Q: The target is a GAF domain-containing protein from Pseudomonadota.

Target sequence: MAKSSPLFDSLQADIDALARQLGVSSILIMRSLPQHMQVEASGGRHEDTYPIGAQGQKSSLAHNGRALYCERVVDSGQPLYVKDSRLEAEWAGNEDEVEFGLSNYLGYPVRDADGEVFGTVCALHESARQYSAEEQAALEALRHKVEALLARSPQ

Starting minibinder: MARMVLAVRKGKFVLAITWYDENGEFRYKEFEAPVEEGEAFVRRVVDFAKEKNLKFPVFLIDRNKKYADELRRAFEGLEKAAREQ

All structures and binding outcomes here are computed, not measured.

The first mutant swaps binder Arg9 to Tyr and Arg63 to Glu. Arg9 hydrogen-bonds to the backbone of target Glu97 and Val98, and Arg63 forms salt bridges with target Glu95 and Glu99. Does this do anything to binding?

A: Yes, it greatly weakens predicted binding, and no reliable pose emerges. Removing two positive charges and adding a negative one probably suits this acidic stretch poorly. The starting design remains the incumbent, the best so far, on which each mutant is built.

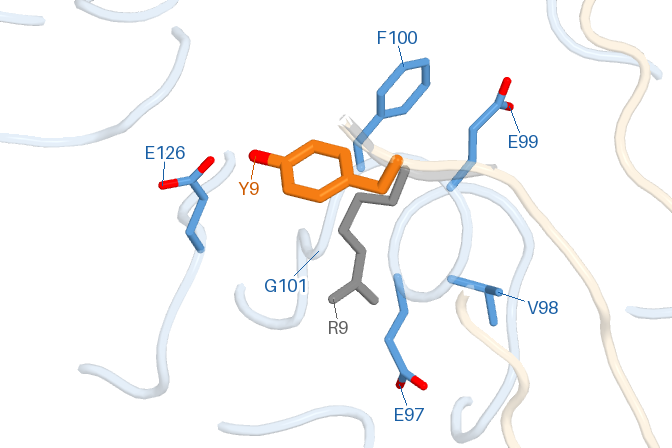
Arg9 to Tyr is overlaid on the earlier pose, with the old side chain gray, the new one orange, and target Glu97 through Gly101 and Glu126 blue. The close-ups each come from a single predicted structure, whose polar contacts are dashed; only those that persist from model to model count as bonds in the text.

Q: Binder Val5 rests against target Val98, and binder Lys10 pairs with target Glu126. Is binding worse or better with Val5 to Pro and Lys10 to Glu?

A: Far worse, by prediction, with no dependable placement. Proline lacks a backbone amide hydrogen and may disrupt the first strand, while glutamate could repel target Glu126.

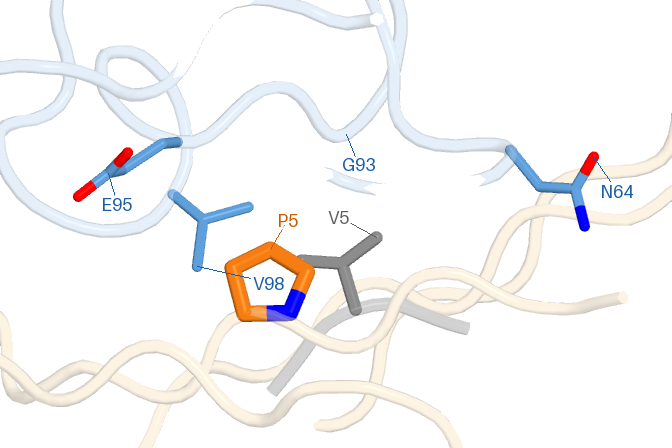
Val5 to Pro is shown with target Asn64, Gly93, Glu95 and Val98.

Q: Next come binder Val8 to Arg, Arg9 to Met and Val14 to Ile. The valines graze target Glu99 and contact target Val98, respectively, while Arg9 lies along target Glu99 through Gly101. Is this better, worse or the same as the incumbent?

A: Much worse in the model, leaving the pose uncertain. Methionine cannot replace arginine's side-chain hydrogen bonds, though the other swaps may contribute.

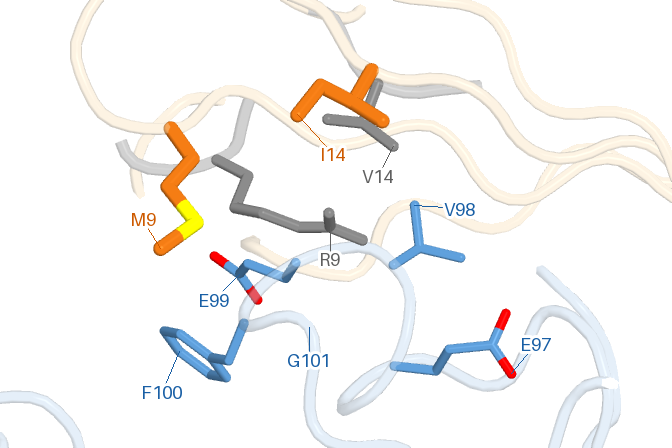
Arg9 to Met and Val14 to Ile are overlaid on the earlier pose beside target Glu97 through Gly101.

Q: Is binding lost with Ala16 to Leu and Tyr20 to Arg, on the binder's second strand? Ala16 skims target Gly93, Glu97 and Val98, and Tyr20 skims target Ala89.

A: Yes, predicted binding declines. Leu16 presses on target Gly93 and Val98, but binder Thr18 and Tyr28 lose their packing against target Ala92 and Glu97, respectively. The larger leucine may prop the sheet away.

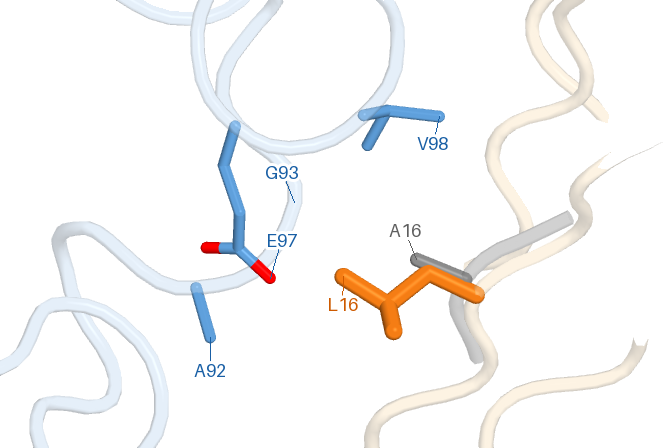
Ala16 to Leu appears with target Ala92, Gly93, Glu97 and Val98.

Q: Binder Arg3 hydrogen-bonds to the backbone of target Asn64 and leans on target Arg66; binder Asp62 has no steady contact. Do Arg3 to Lys and Asp62 to Leu affect binding at all?

A: Yes, they are predicted to weaken it. Lys3 loses both interactions yet stays near the like charge of target Arg66. Leu62 reaches target Glu99, but binder Arg9 loses some packing and binder Lys10 its salt bridge. These losses may outweigh the new contact.

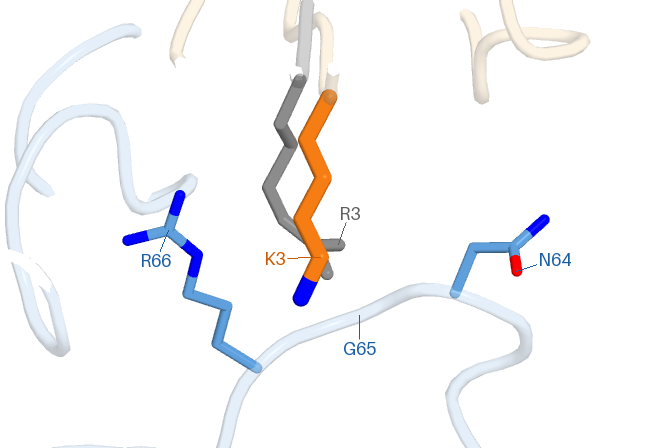
Arg3 to Lys appears with target Asn64, Gly65 and Arg66.

Q: Is binding worse or better with binder Arg3 to Glu, beside target Arg66, and binder Val8 to Ala, at the fringe of target Glu99?

A: Predicted binding is far worse, with no trustworthy pose. Glutamate might seem a natural partner for target Arg66, and the contacts do not explain the result.

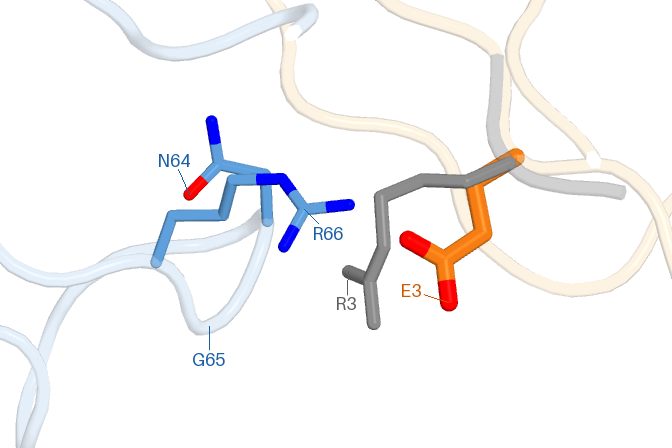
Arg3 to Glu is overlaid on the earlier pose near target Asn64, Gly65 and Arg66.

Q: Binder Arg3 to Lys returns, beside target Asn64 and Arg66, now with binder Met4 to Ala, which has no steady contact to lose. Is this better, worse or the same?

A: Better in the model, and both swaps enter the incumbent. Lys3 again sits near target Arg66 and Ala4 makes no lasting contact, so the gain has no evident cause at the interface. The two Lys3 mutants fare differently, suggesting that the accompanying swap matters.

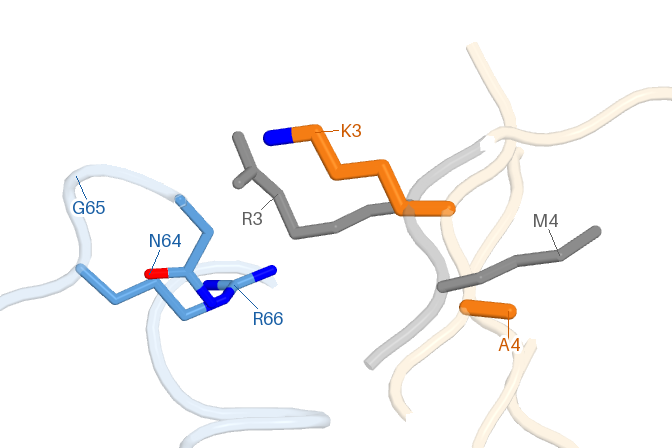
Arg3 to Lys and Met4 to Ala are shown with target Asn64, Gly65 and Arg66.

Q: Binder Phe26 covers target Glu88, Ala89 and Ala92, and binder Phe59 meets target His63 and Asn64. Is binding lost with Phe26 to Leu and Phe59 to Ile?

A: Yes, modelled binding declines. Leu26 keeps only target Ala89, Ile59 just brushes target Asn64, and binder Tyr28 loses target Ala92. The smaller side chains probably cannot cover what the rings do.

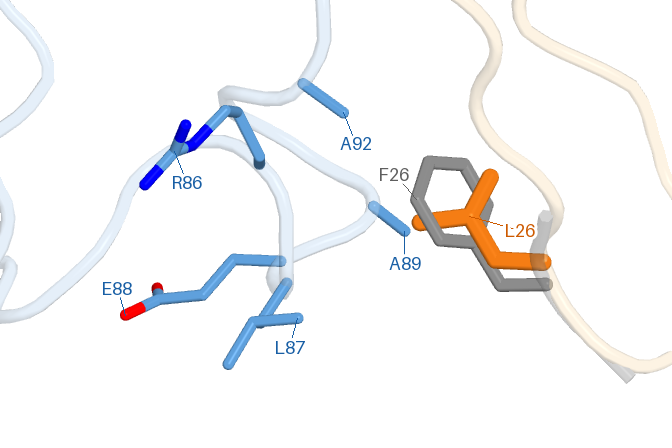
Phe26 to Leu appears with target Arg86 through Ala89 and Ala92.

Q: Do binder Arg9 to Gln and Ile61 to Lys change binding? Arg9 bonds to the backbone of target Val98, and Ile61 sits against target Glu95 and Glu99.

A: Yes, they sharply weaken predicted binding, and the pose is unresolved. Glutamine is shorter than arginine and uncharged, and lysine may pack less well than isoleucine despite the nearby acids.

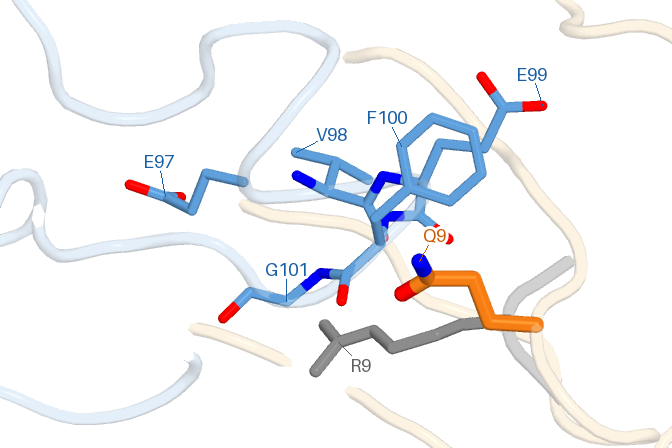
Arg9 to Gln is overlaid on the earlier pose beside target Glu97 through Gly101.

Q: Is binding worse or better with binder Tyr20 to Phe, Pro57 to Ser and Phe59 to Tyr? Tyr20 grazes target Ala89, Pro57 has no steady contact, and Phe59 lies on target His63 and Asn64.

A: Better, by prediction, and all three carry forward. Tyr59 keeps the ring's contacts and adds a hydrogen bond to target Glu95, while Phe20 settles onto target Ala89. Ser57 makes no stable contact. The added bond and closer nonpolar packing plausibly help, but no swap is isolated.

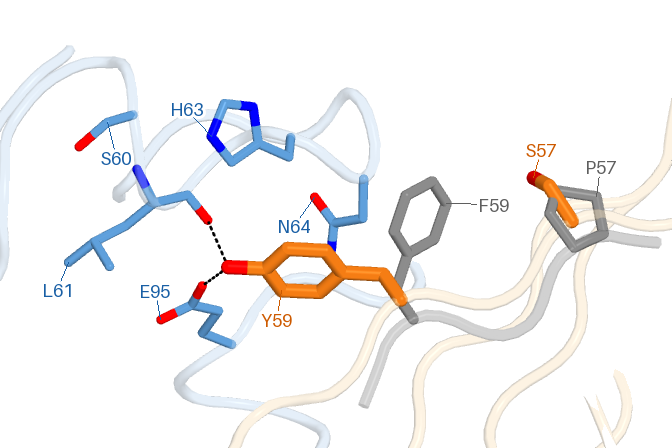
Phe59 to Tyr and Pro57 to Ser appear with target His63, Asn64 and Glu95.

Q: Binder Tyr59, Ile61 and Arg63 all contact target Glu95, and the latter two also meet target Glu99. Is a mutant with Tyr59 to Met, Ile61 to Pro and Arg63 to Gly better, worse or the same?

A: Far worse in the model, without a credible pose. The hydroxyl and positive charge that suit those glutamates are gone, and proline may distort the fourth strand.

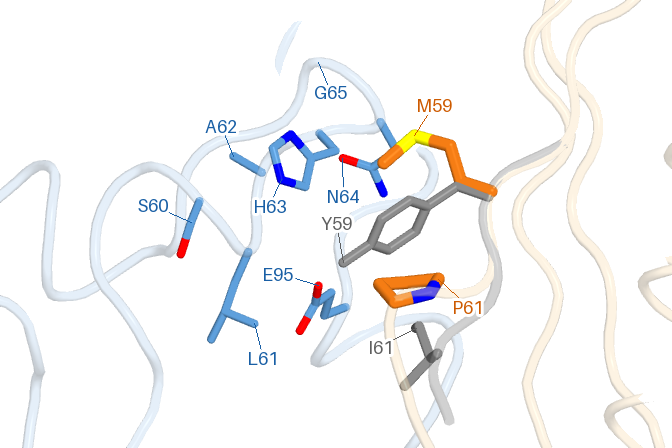
Ile61 to Pro and Tyr59 to Met are overlaid on the earlier pose near target His63, Asn64 and Glu95.

Q: Is binding lost with binder Thr18 to Tyr, Tyr28 to Gln and Ile61 to Asn? Thr18 hydrogen-bonds to target Arg66, Tyr28 to target Glu97, and Ile61 rests on target Glu95 and Glu99.

A: Yes, predicted binding falls steeply, and no placement is reliable. Tyr18 may crowd the interface, while the two amides probably offer less packing surface.

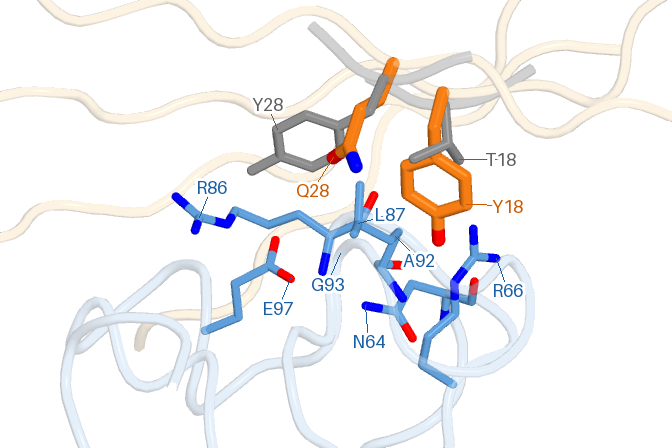
Thr18 to Tyr and Tyr28 to Gln are overlaid on the earlier pose near target Arg66, Arg86, Ala92 and Glu97.

Q: Binder Val8 and Val14 lightly touch target Glu99 and Val98, respectively, and binder Arg9 holds the nearby target backbone. Do Val8 to Lys, Arg9 to Ile and Val14 to Met do anything?

A: Yes, they greatly weaken computed binding, leaving the pose in doubt. Losing arginine's hydrogen bonds is again a likely cause, though three residues change together.

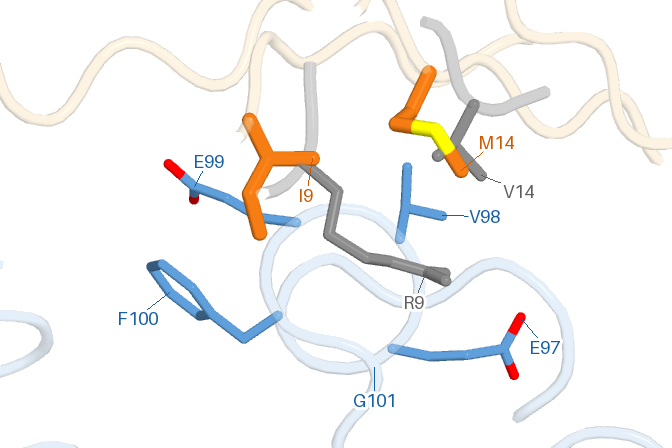
Arg9 to Ile and Val14 to Met appear with target Glu97 through Gly101.

Q: Binder Phe26 spans target Leu87, Glu88, Ala89 and Ala92; binder Tyr59 meets target His63, Asn64 and Glu95. Is binding worse or better with Phe26 to Trp and Tyr59 to His?

A: Much worse, as modelled. Trp26 keeps only the two alanines. His59 still bonds to target Glu95 but loses target His63, and binder Arg9 loses its bond to target Val98. Ring shape seems to matter beyond aromatic character.

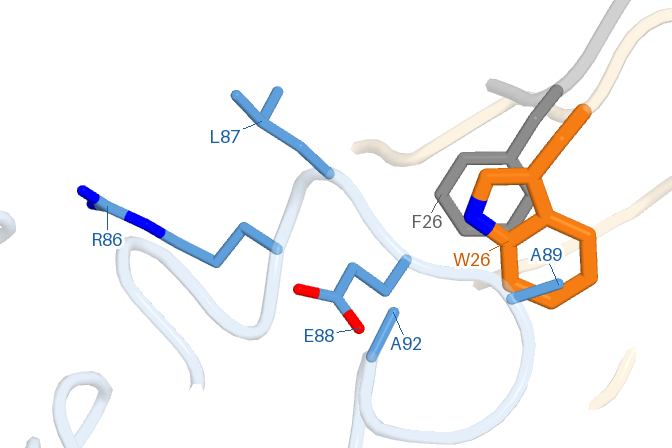
Phe26 to Trp is shown with target Arg86 through Ala89 and Ala92.

Q: How does a mutant with binder Ala7 to Tyr and Phe26 to Arg compare with the incumbent? Ala7 nestles against target Val98 and Glu99, and Phe26 covers the patch around target Ala89.

A: It is predicted to be far worse, with no settled pose. Tyrosine may not fit in alanine's space, and arginine may be a poor substitute for a nonpolar ring.

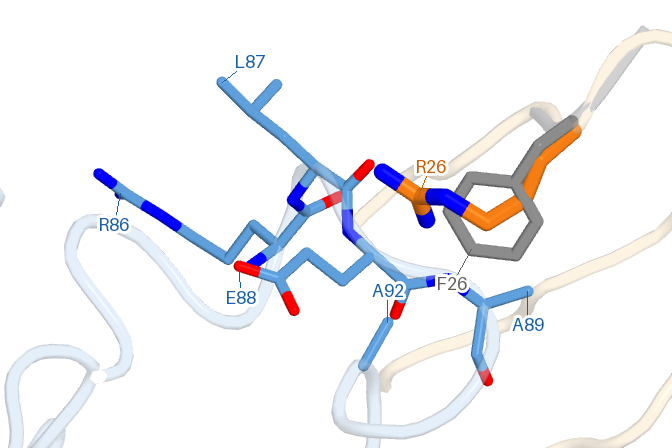
Phe26 to Arg is overlaid on the earlier pose beside target Arg86 through Ala89 and Ala92.

Q: Is binding lost with binder Arg9 to His and Val45 to Ile? Arg9 engages target Glu97 through Gly101, while Val45, in a helix, has no steady target contact.

A: Yes, expected binding drops sharply. His9 bonds to the backbone of target Glu99 instead of Glu97 and Val98, and packs only against Glu99 and Phe100. Binder Tyr28 also loses packing with target Glu97, and Ile45 gains no contact. Histidine probably lacks the necessary reach and charge.

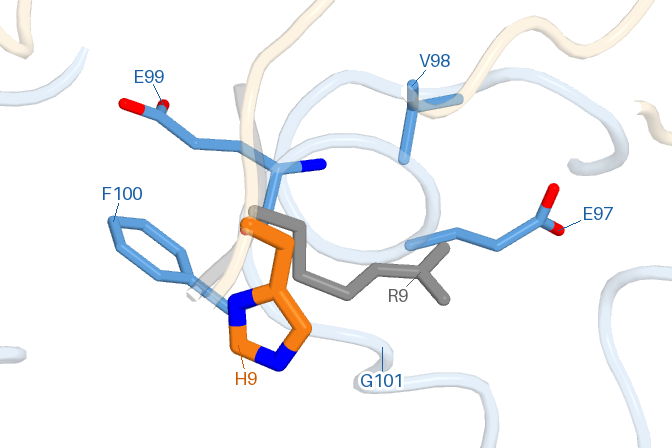
Arg9 to His appears with target Glu97 through Gly101.

Q: Binder Lys10 pairs with target Glu126. Binder Tyr28 lies against target Arg86, Ala92 and Glu97, hydrogen-bonding to the last. Do Lys10 to Ile and Tyr28 to Phe affect binding?

A: Yes, they greatly weaken it in the model, and the pose becomes uncertain. Each removes a polar partner for a target glutamate, and either loss could be responsible.

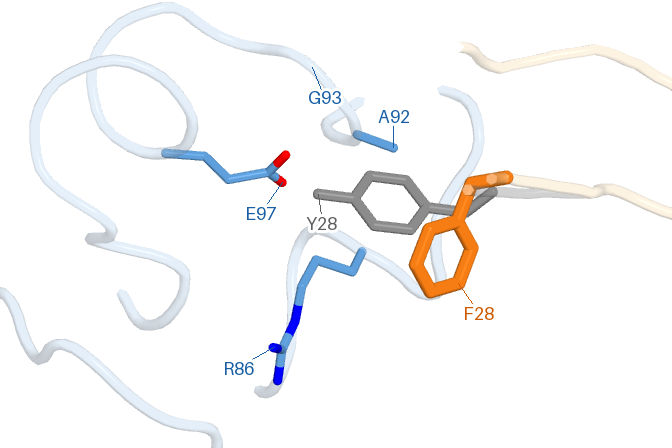
Tyr28 to Phe is overlaid on the earlier pose near target Arg86, Ala92, Gly93 and Glu97.

Q: Is binding worse or better with binder Thr18 to Asp and Ala40 to Glu? Thr18 hydrogen-bonds to target Arg66 and touches target Ala92; Ala40, in a helix, has no steady contact.

A: Better, by prediction, and both join the incumbent. Asp18 forms a salt bridge with target Arg66 while keeping target Ala92. That charge pairing is the likelier reason, since Glu40 makes no lasting contact, though the swaps are not separated.

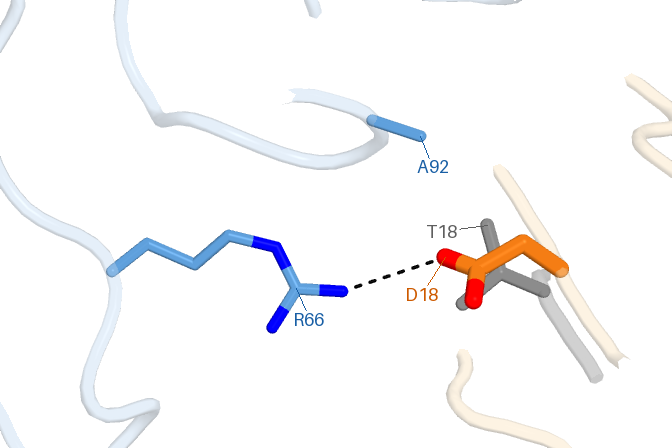
Thr18 to Asp is shown with target Arg66 and Ala92.

Q: Which design is best overall?

A: This incumbent, which has a confidently modelled interface and far better predicted binding than the start. It carries Arg3 to Lys, Met4 to Ala, Thr18 to Asp, Tyr20 to Phe, Ala40 to Glu, Pro57 to Ser and Phe59 to Tyr.

Final sequence: MAKAVLAVRKGKFVLAIDWFDENGEFRYKEFEAPVEEGEEFVRRVVDFAKEKNLKFSVYLIDRNKKYADELRRAFEGLEKAAREQ

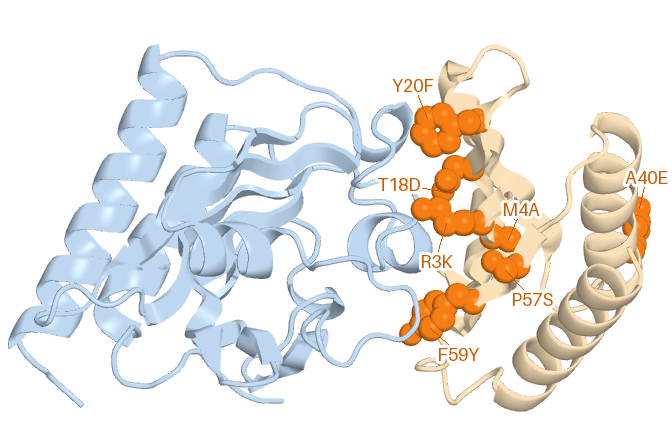
The final complex shows the target in pale blue and the binder in pale orange, with side chains that differ from the start as orange spheres.

Q: What does this target want from a binder?

A: The predictions favor positive charges and hydrogen-bond donors facing the target's acidic stretch from Glu95 to Glu99. Binder Arg9 reaches its backbone, binder Arg63 supplies salt bridges, and binder Tyr28 and Tyr59 offer hydroxyls to its glutamates. Target Arg66 appears to suit an acid at binder position 18, although the mutant with one at position 3 fares poorly.

They also favor well-fitted nonpolar packing: binder Phe20 and Phe26 around target Ala89, compact binder Val5 and Ala7 against target Val98, and binder Ile61 against target Glu95 and Glu99.

Because swaps always come in groups, each preference is an inference. Still, the predictions argue against replacing binder Arg9, putting proline in the contacting strands, adding bulk at binder positions 7 or 16, or exchanging binder Phe26 for something smaller, larger or charged.